Designing a nanobody against an Alteromonadales glyoxalase

The target is a glyoxalase from Alteromonadales: MSDKIGEMAWLDLTVDNATEVKDFYQRVIGWQVENVAMGDHNDYVMKSPDSGEAISGICHAKGVNASMPATWLPYFLVKDINDAVANVIELGGELLTEIKQVGKDKHVVIKDPAGAVCSLYQQG

The starting nanobody, numbered sequentially along its chain, is: QLQLVESGGGLVQAGGSMRLSCAASGTLGRYFMGWHRQAPGKQRELVAKISNLGTRYDDSVKGRFTISRDNTKNTVYLQMNSLKVEDTAVYYCAAIILGLNAKEYWGQGTQVTVSS

Predicted complex (target, then binder):
């Protein structure tokens, strides 16, 4: 199976008060919560009450991500992240992070010309 | 910390089959999971990847190996059929957890030895 370019691979939210926010969405949407131990705190995987599938992540804003806007980040798959970033800049968008590498994968957070934020993800 | 534990390796005759399992210590979500292998004297190489969006295989194993995932058991499998001596390696489970601080996790590895 080839890559699913353009599809949404994940959805997460990074906020200062993730413990309170996961309670908020548990009540508002009805998501189930699984704790993810991070050593000195928990982050959260939010799950469908019907299927048990993981739907989103809710994470504490720690370290370099503390200044990120408190907004849901979809992760969209791209074929070549360098080409994508060049297009972002050319078309009036901006990068909110540098390109980060994890294993052979790469990702970057961008803002479009309307101010909306998402993450671009290249599988290695 | 996410922990990945491989099992199912061992000795098998060429032409035979074997299934590897990788149990995760928590819900994997929409993680990119995979199997890699390292033969003696060679670099670690990707064998297969799986996510909620599909699967991908190295050309050397296409048609012989199948990766699958059981989200209710937080377990990823590698079914290996028509095994060849060249498949002899330590097989490692890996996961990339998506997020702003995406992180890669590795298991300890399990030996697969294919005898002629």
């Amino acid at each position: 199976m080839s890559d699913k370019i353009g599809e949404m691979a994940w959805l997460d939210l990074t906020v200062d008060n993730a413990t309170e926010v996961k309670d908020f969405y548990q009540r508002v949407i009805g998501w189930q919560v699984e704790n993810v131990a991070m050593g000195d705190h928990n982050d959260y995987v939010m799950k469908s009450p019907d299927s048990g599938e993981a739907i989103s992540g809710i994470c504490h804003a720690k370290g370099v991500n503390a200044s990120m806007p408190a907004t849901w980040l979809p992760y969209f798959l791209v074929k070549d992240i360098n080409d994508a970033v060049a297009n972002v800049i050319e078309l009036g968008g901006e990068l909110l992070t540098e390109i980060k590498q994890v294993g052979k994968d790469k990702h970057v957070v961008i803002k479009d010309p309307a101010g909306a934020v998402c993450s671009l993800y290249q599988q290695g | 910390q996410l922990q990945l534990v491989e099992s199912g390796g061992g000795l098998v005759q060429a032409g035979g089959s074997m299934r590897l399992s990788c149990a995760a210590s928590g819900t994997l979500g929409r993680y990119f999971m995979g199997w890699h292998r390292q033969a003696p004297g060679k670099q670690r190489e990707l064998v297969a990847k799986i996510s909620n969006l599909g699967t991908r295989y190295d050309d050397s194993v296409k048609g012989r190996f199948t990766i699958s995932r059981d989200n209710t058991k937080n377990t990823v499998y590698l079914q290996m059929n028509s095994l060849k001596v060249e498949d002899t390696a330590v097989y490692y489970c890996a996961a990339i957890i998506l997020g702003l601080n995406a992180k890669e996790y590795w298991g300890q590895g399990t030996q697969v030895t294919v005898s002629s």

All structures and binding effects described here are computed, and none has been measured.

1. What do Thr27Asn, Phe32Trp, Asn52Ser and Leu100Trp do to the starting design, our first template? Predicted binding is far weaker, so the template stays. In the template, Thr27 hydrogen-bonds to target Glu34, Phe32 rests against target Ala9, Tyr121 and Gln123, and Leu100 nestles among target Thr14, Asn65, Met68 and Leu73. Tryptophans may crowd these sites, but the variant cannot be placed reliably.

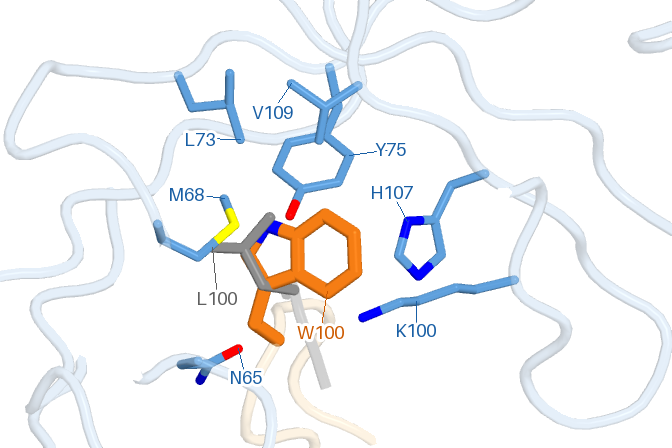
Leu100Trp near target Asn65, Met68 and Leu73, with the old side chain gray, the new one orange and target residues blue. Dashes in these pictures mark polar contacts in a single prediction; the discussion ignores those that don't recur across predictions.

2. How do Arg30Ser, Leu53Thr, Leu100His and Asn101Asp fare? They are predicted to be tolerated without improving on the template, which stays. Ser30 keeps contact with target Trp10, and Thr53 with target Lys4, Ala9 and Leu77. His100 trades leucine's packing for target Cys59, while Asp101 loses a hydrogen bond to target Asn65. A new bond from binder Asn71 to target Glu53 may compensate.

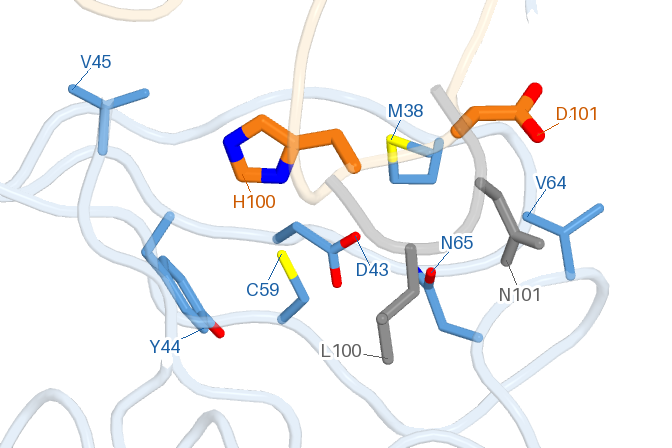
Leu100His and Asn101Asp near target Met38, Cys59 and Asn65, with the old binder laid onto the new pose.

3. What if CDR2 takes Asn52Phe, Gly54Asn, Thr55Leu and Arg56Asn? The set is expected to reduce affinity sharply and is dropped. Of the replaced residues, only Arg56 has firm contacts: a salt bridge to target Asp3 and a hydrogen bond to the backbone of target Gly124. Without a dependable model of the variant, the cause remains open.

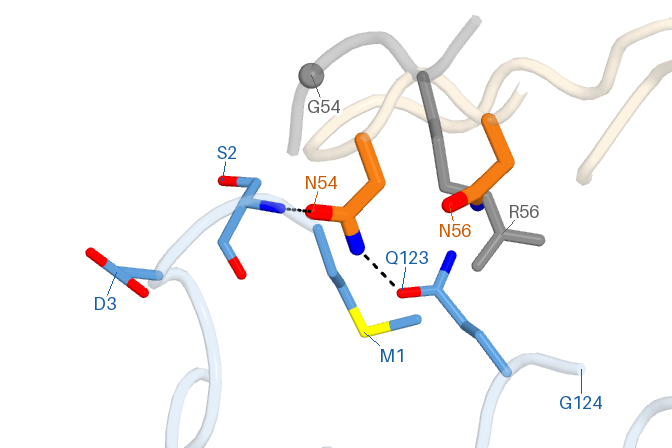
Arg56Asn and Gly54Asn near target Met1, Asp3 and Gly124.

4. What comes of pairing Gly54Leu with Asn101Asp? The predicted loss is large, no reliable pose emerges, and the template stands. Asn101Asp was part of the tolerated set in round 2, so suspicion falls on Gly54Leu. Gly54 has no lasting target contact, but glycine may permit a turn that CDR2 needs.

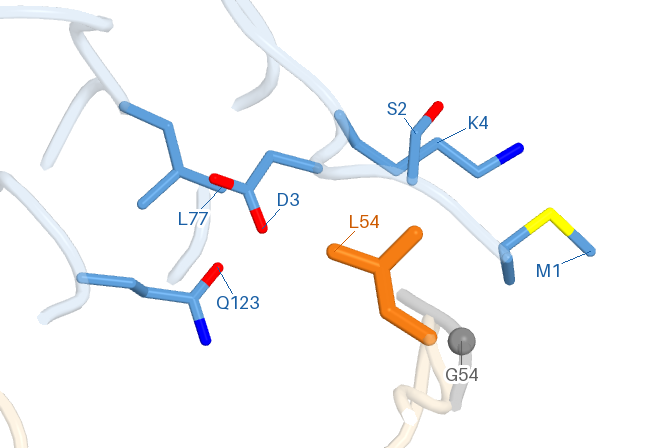
Gly54Leu, laid onto the template's pose, near target Asp3, Lys4 and Leu77.

5. How does the complex respond to Thr27Asp and Gly54Lys? The pair is predicted to destabilize it greatly and is discarded. Aspartate would put a negative charge beside target Glu34, threonine's hydrogen-bond partner, and Gly54 again acquires a side chain. Either could hurt, though the variant's placement is too uncertain to tell.

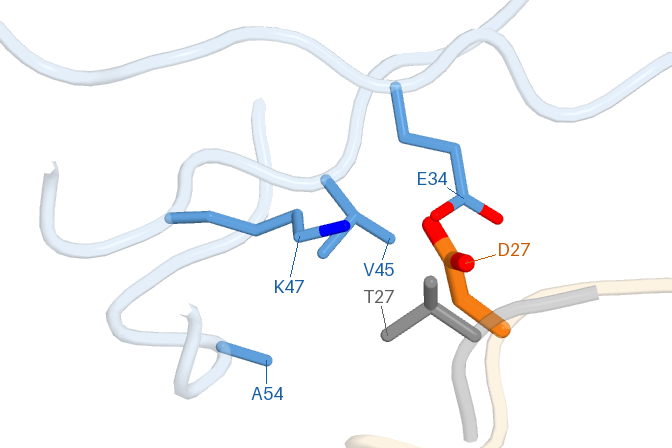
Thr27Asp, laid onto the template's pose, near target Glu34, Val45 and Lys47.

6. What about two tyrosines, Arg56Tyr and Ala102Tyr? They are predicted to be severely damaging and are not kept. Tyrosine cannot reproduce arginine's salt bridge to target Asp3, and its ring may not fit where Ala102 meets target Val102. No trustworthy pose is available to check either idea.

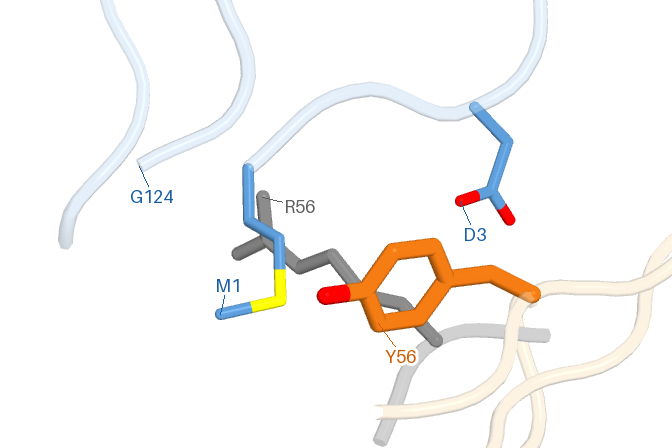
Arg56Tyr near target Met1, Asp3 and Gly124.

7. Where do Arg30Gly, Leu53Ile, Thr55Leu and Arg56Asn lead? Predicted binding is weaker, and the template remains. Gly30 only grazes target Trp10, and Asn56 loses the salt bridge to target Asp3. Ile53 retains most of leucine's packing, while position 55 stays peripheral. The binder also shifts, forming new hydrogen bonds that apparently do not offset its losses, which include Thr27's bonds to target Glu34.

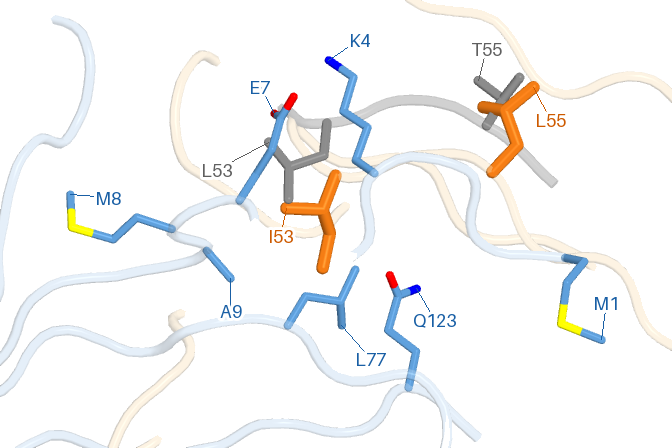
Leu53Ile and Thr55Leu near target Met1, Lys4, Ala9 and Leu77.

8. What is the effect of Tyr31Ala with Arg56Asn? The pair is expected to enhance affinity and enters the template. The contacts do not explain why. Neither residue at position 31 steadily engages the target, Asn56 gives up arginine's bonds for a faint contact with target Ser2, and binder Lys49 loses its salt bridge to target Asp105.

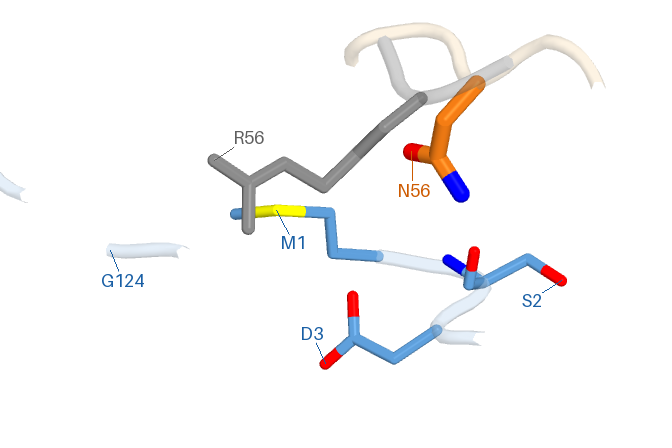
Arg56Asn near target Ser2, Asp3 and Gly124.

9. How does this template take Leu53Val, Asn56Arg, Leu100Thr and Ala102Ser? The result is a predicted loss, so none is kept. Arg56 regains the salt bridge to target Asp3, and Thr100 hydrogen-bonds to target Asp12 and Thr14. However, Val53 keeps only target Lys4 among leucine's partners, and Ser102 scarcely reaches target Val102. Lost packing may outweigh the new polar contacts.

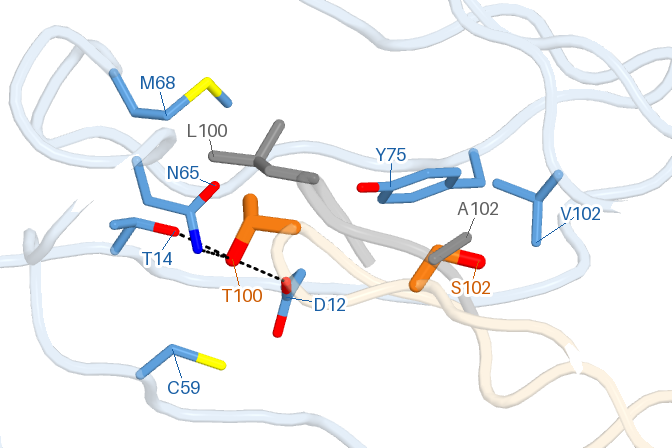
Leu100Thr and Ala102Ser near target Asp12, Thr14, Asn65 and Val102.

10. What happens with Arg30Ala and Glu104Leu? Predicted binding is stronger, and the template adopts both. Ala30 still lies against target Trp10 but lacks arginine's bond to the backbone of target Ala54. Leu104, like the glutamate, only brushes target Val102 and Gly103. Shedding charges beside nonpolar surface may help, as may a new backbone hydrogen bond from binder Leu100 to target Lys100.

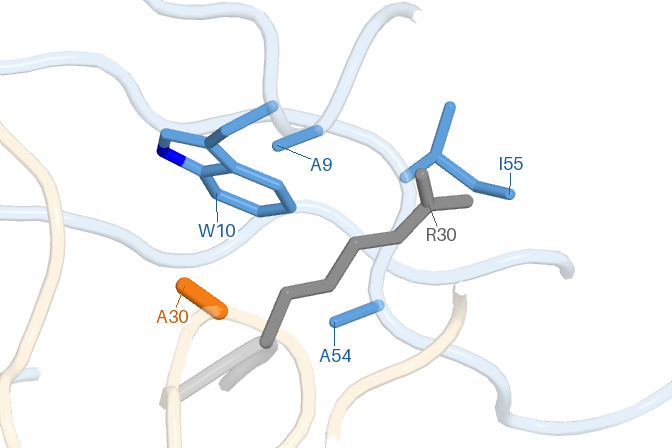
Arg30Ala near target Trp10 and Ala54.

11. What do Ala31Tyr, Gly99Ser, Leu100Thr and Ala102Ser bring? They bring a large predicted gain and a new template. In CDR3, Thr100 hydrogen-bonds to target Thr14 and Asn65, which leucine merely leaned on, and keeps its contacts with target Met68 and Tyr75. Ser102 retains alanine's packing and adds hydrogen bonds to target His107 and Lys100. Tyr31 and Ser99 make little contact. Small hydroxyl side chains seem to suit this partly polar patch, though round 9 suggests that any benefit depends on the surrounding sequence.

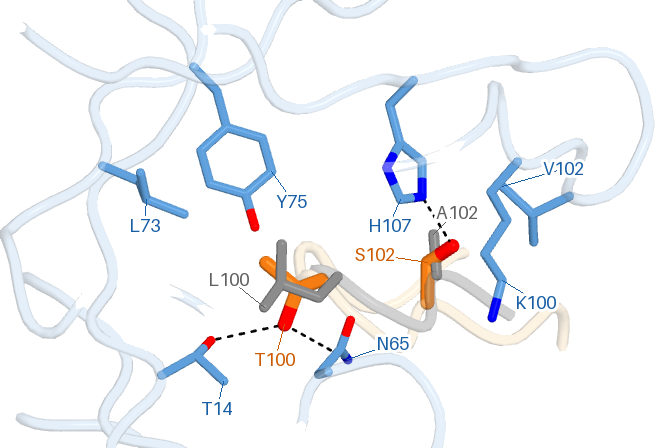
Leu100Thr and Ala102Ser near target Thr14, Asn65, Lys100 and His107.

12. How do Asn56Phe and Leu104Ile compare with the template? They are expected to reduce affinity greatly and are set aside. Phe56 still touches target Met1 but cannot make asparagine's hydrogen bond to its backbone. Ile104 settles against target Val102, while binder Asn101 and Ser102 lose their bonds to target Lys100 and Thr100 gains one. Either replacement could be responsible.

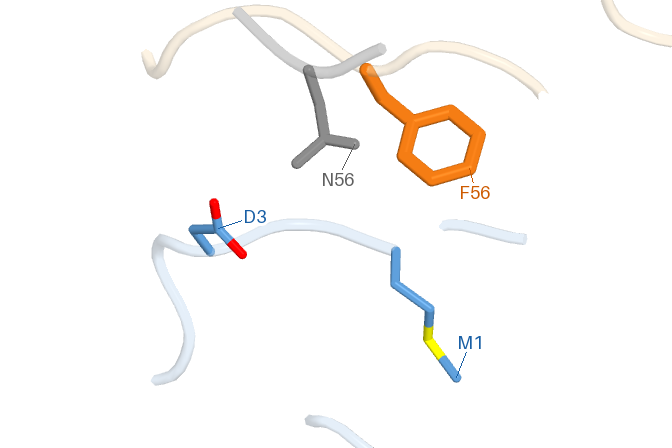
Asn56Phe near target Met1 and Asp3.

13. What follows from Tyr57Arg and Asn101Pro? Predicted binding is much weaker, leaving the template unchanged. Position 57 is marginal before and after, but Pro101 loses asparagine's hydrogen bond to target Lys100. Proline's constrained backbone may also reshape CDR3. The binder moves, separating its Leu53 from target Leu77.

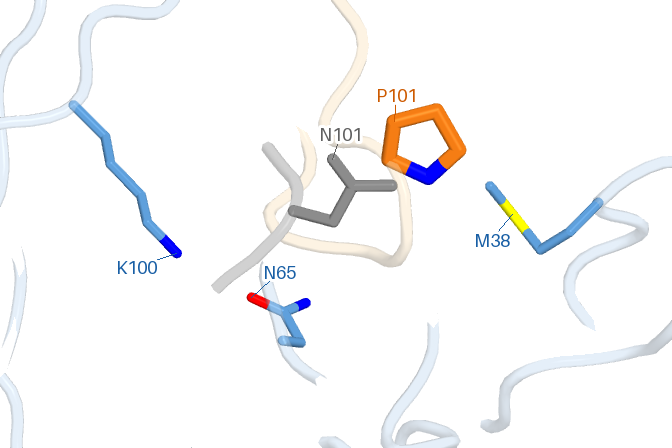
Asn101Pro near target Met38, Asn65 and Lys100.

14. What if Ser99Gly and Thr100Leu restore two starting residues? The reversal is predicted to be damaging and is not adopted. Leu100 contacts target Thr14 and Asn65 without threonine's hydrogen bonds. Nearby, Leu98 loses its backbone bond to target Trp10, and Asn101 and Ser102 let go of target Lys100. Together, Ser99 and Thr100 appear to position the whole loop.

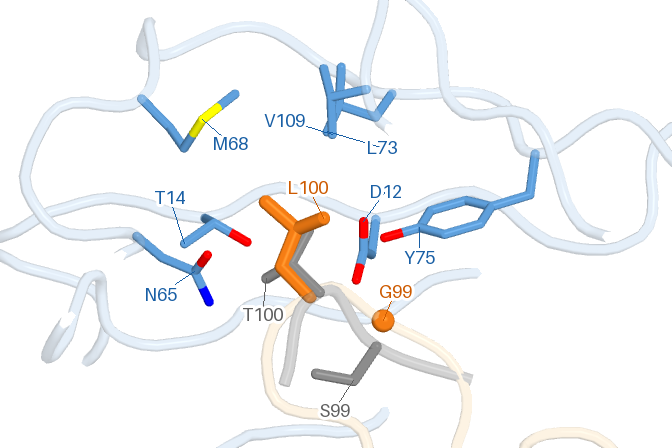
Thr100Leu and Ser99Gly near target Asp12, Thr14, Asn65 and Tyr75.

15. How do Gly29Ser, Met33Val, Leu53Val and Ser99Gly turn out? They are predicted to destabilize the complex, so the template holds. Ser29 adds hydrogen bonds to target Glu53 and Ala54, and position 33 stays out of contact. Val53 no longer reaches target Leu77, however, and Leu98 again loses its bond to target Trp10. That loss also accompanied Ser99Gly in round 14, hinting that serine steadies the loop.

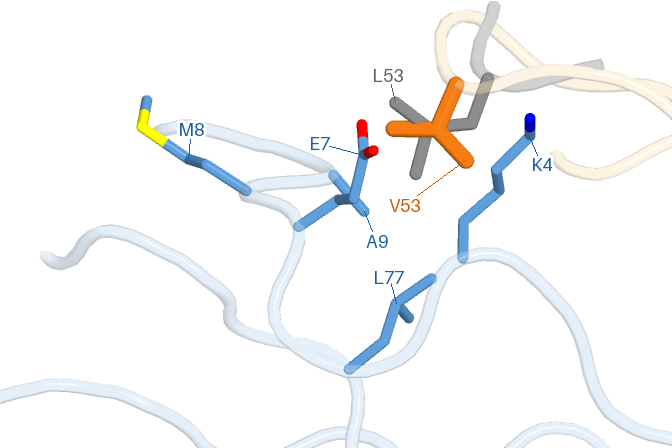
Leu53Val near target Lys4, Glu7, Ala9 and Leu77.

16. What results from Phe32Thr with Leu53Val? A large predicted loss results, and neither is kept. Thr32 loses the ring's packing against target Ala9, Tyr121 and Gln123, while Val53 holds target Ala9 and Leu77 but not Lys4. The binder shifts, and Thr100 loses its bond to target Thr14. The missing ring is a plausible cause, although its effect is not isolated.

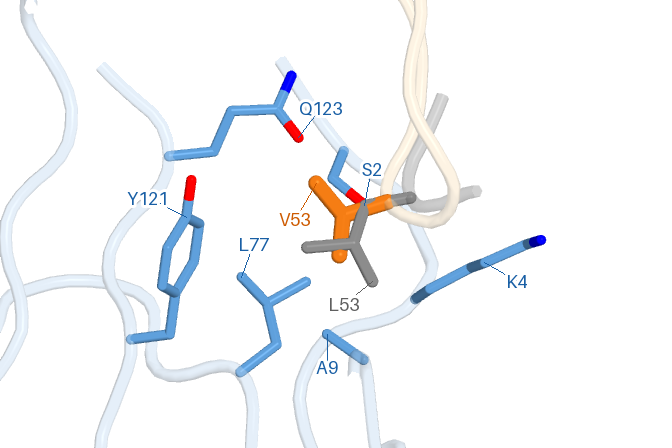
Leu53Val near target Ser2, Ala9 and Leu77, with the old binder laid onto the new pose.

The best design is the template from round 11, predicted to bind far more strongly than the start. It carries Arg30Ala, Arg56Asn, Gly99Ser, Leu100Thr, Ala102Ser and Glu104Leu, with Tyr31 restored.

Its sequence is: QLQLVESGGGLVQAGGSMRLSCAASGTLGAYFMGWHRQAPGKQRELVAKISNLGTNYDDSVKGRFTISRDNTKNTVYLQMNSLKVEDTAVYYCAAIILSTNSKLYWGQGTQVTVSS

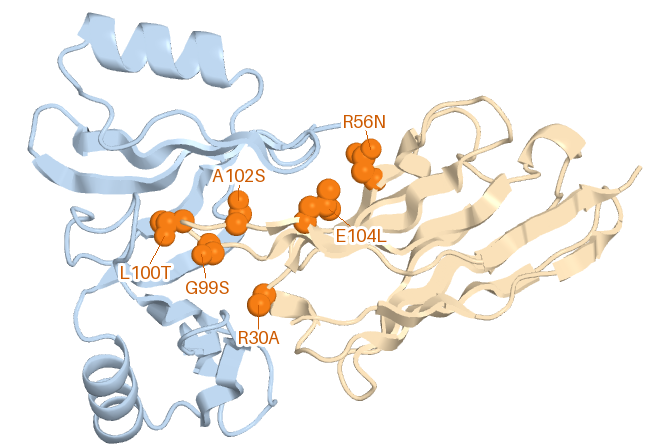
The final complex, with the target pale blue, the binder pale orange and side chains that differ from the start as orange spheres.

Against this target, the predictions favor a CDR3 that combines nonpolar packing with small hydrogen-bonding side chains. Binder Ile96, Ile97 and Leu98 cover target Val102, Val36, Trp10 and Tyr121. Thr100, best paired with Ser99, bonds to target Thr14 and Asn65, while Asn101 and Ser102 engage the patch around target Lys100 and His107.

In the other loops, they favor a neutral hydrogen-bond donor at 27 facing target Glu34, alanine at 30 against target Trp10, and phenylalanine at 32 beside target Tyr121. Leucine at 53 spans target Lys4, Ala9 and Leu77, and asparagine at 56 bonds to the backbone of target Met1.

They disfavor designs that replace Gly54, shorten Leu53 to valine, put proline at 101 or place large aromatics at 56, 100 or 102. Every round combines replacements, so these preferences for individual positions remain inferences.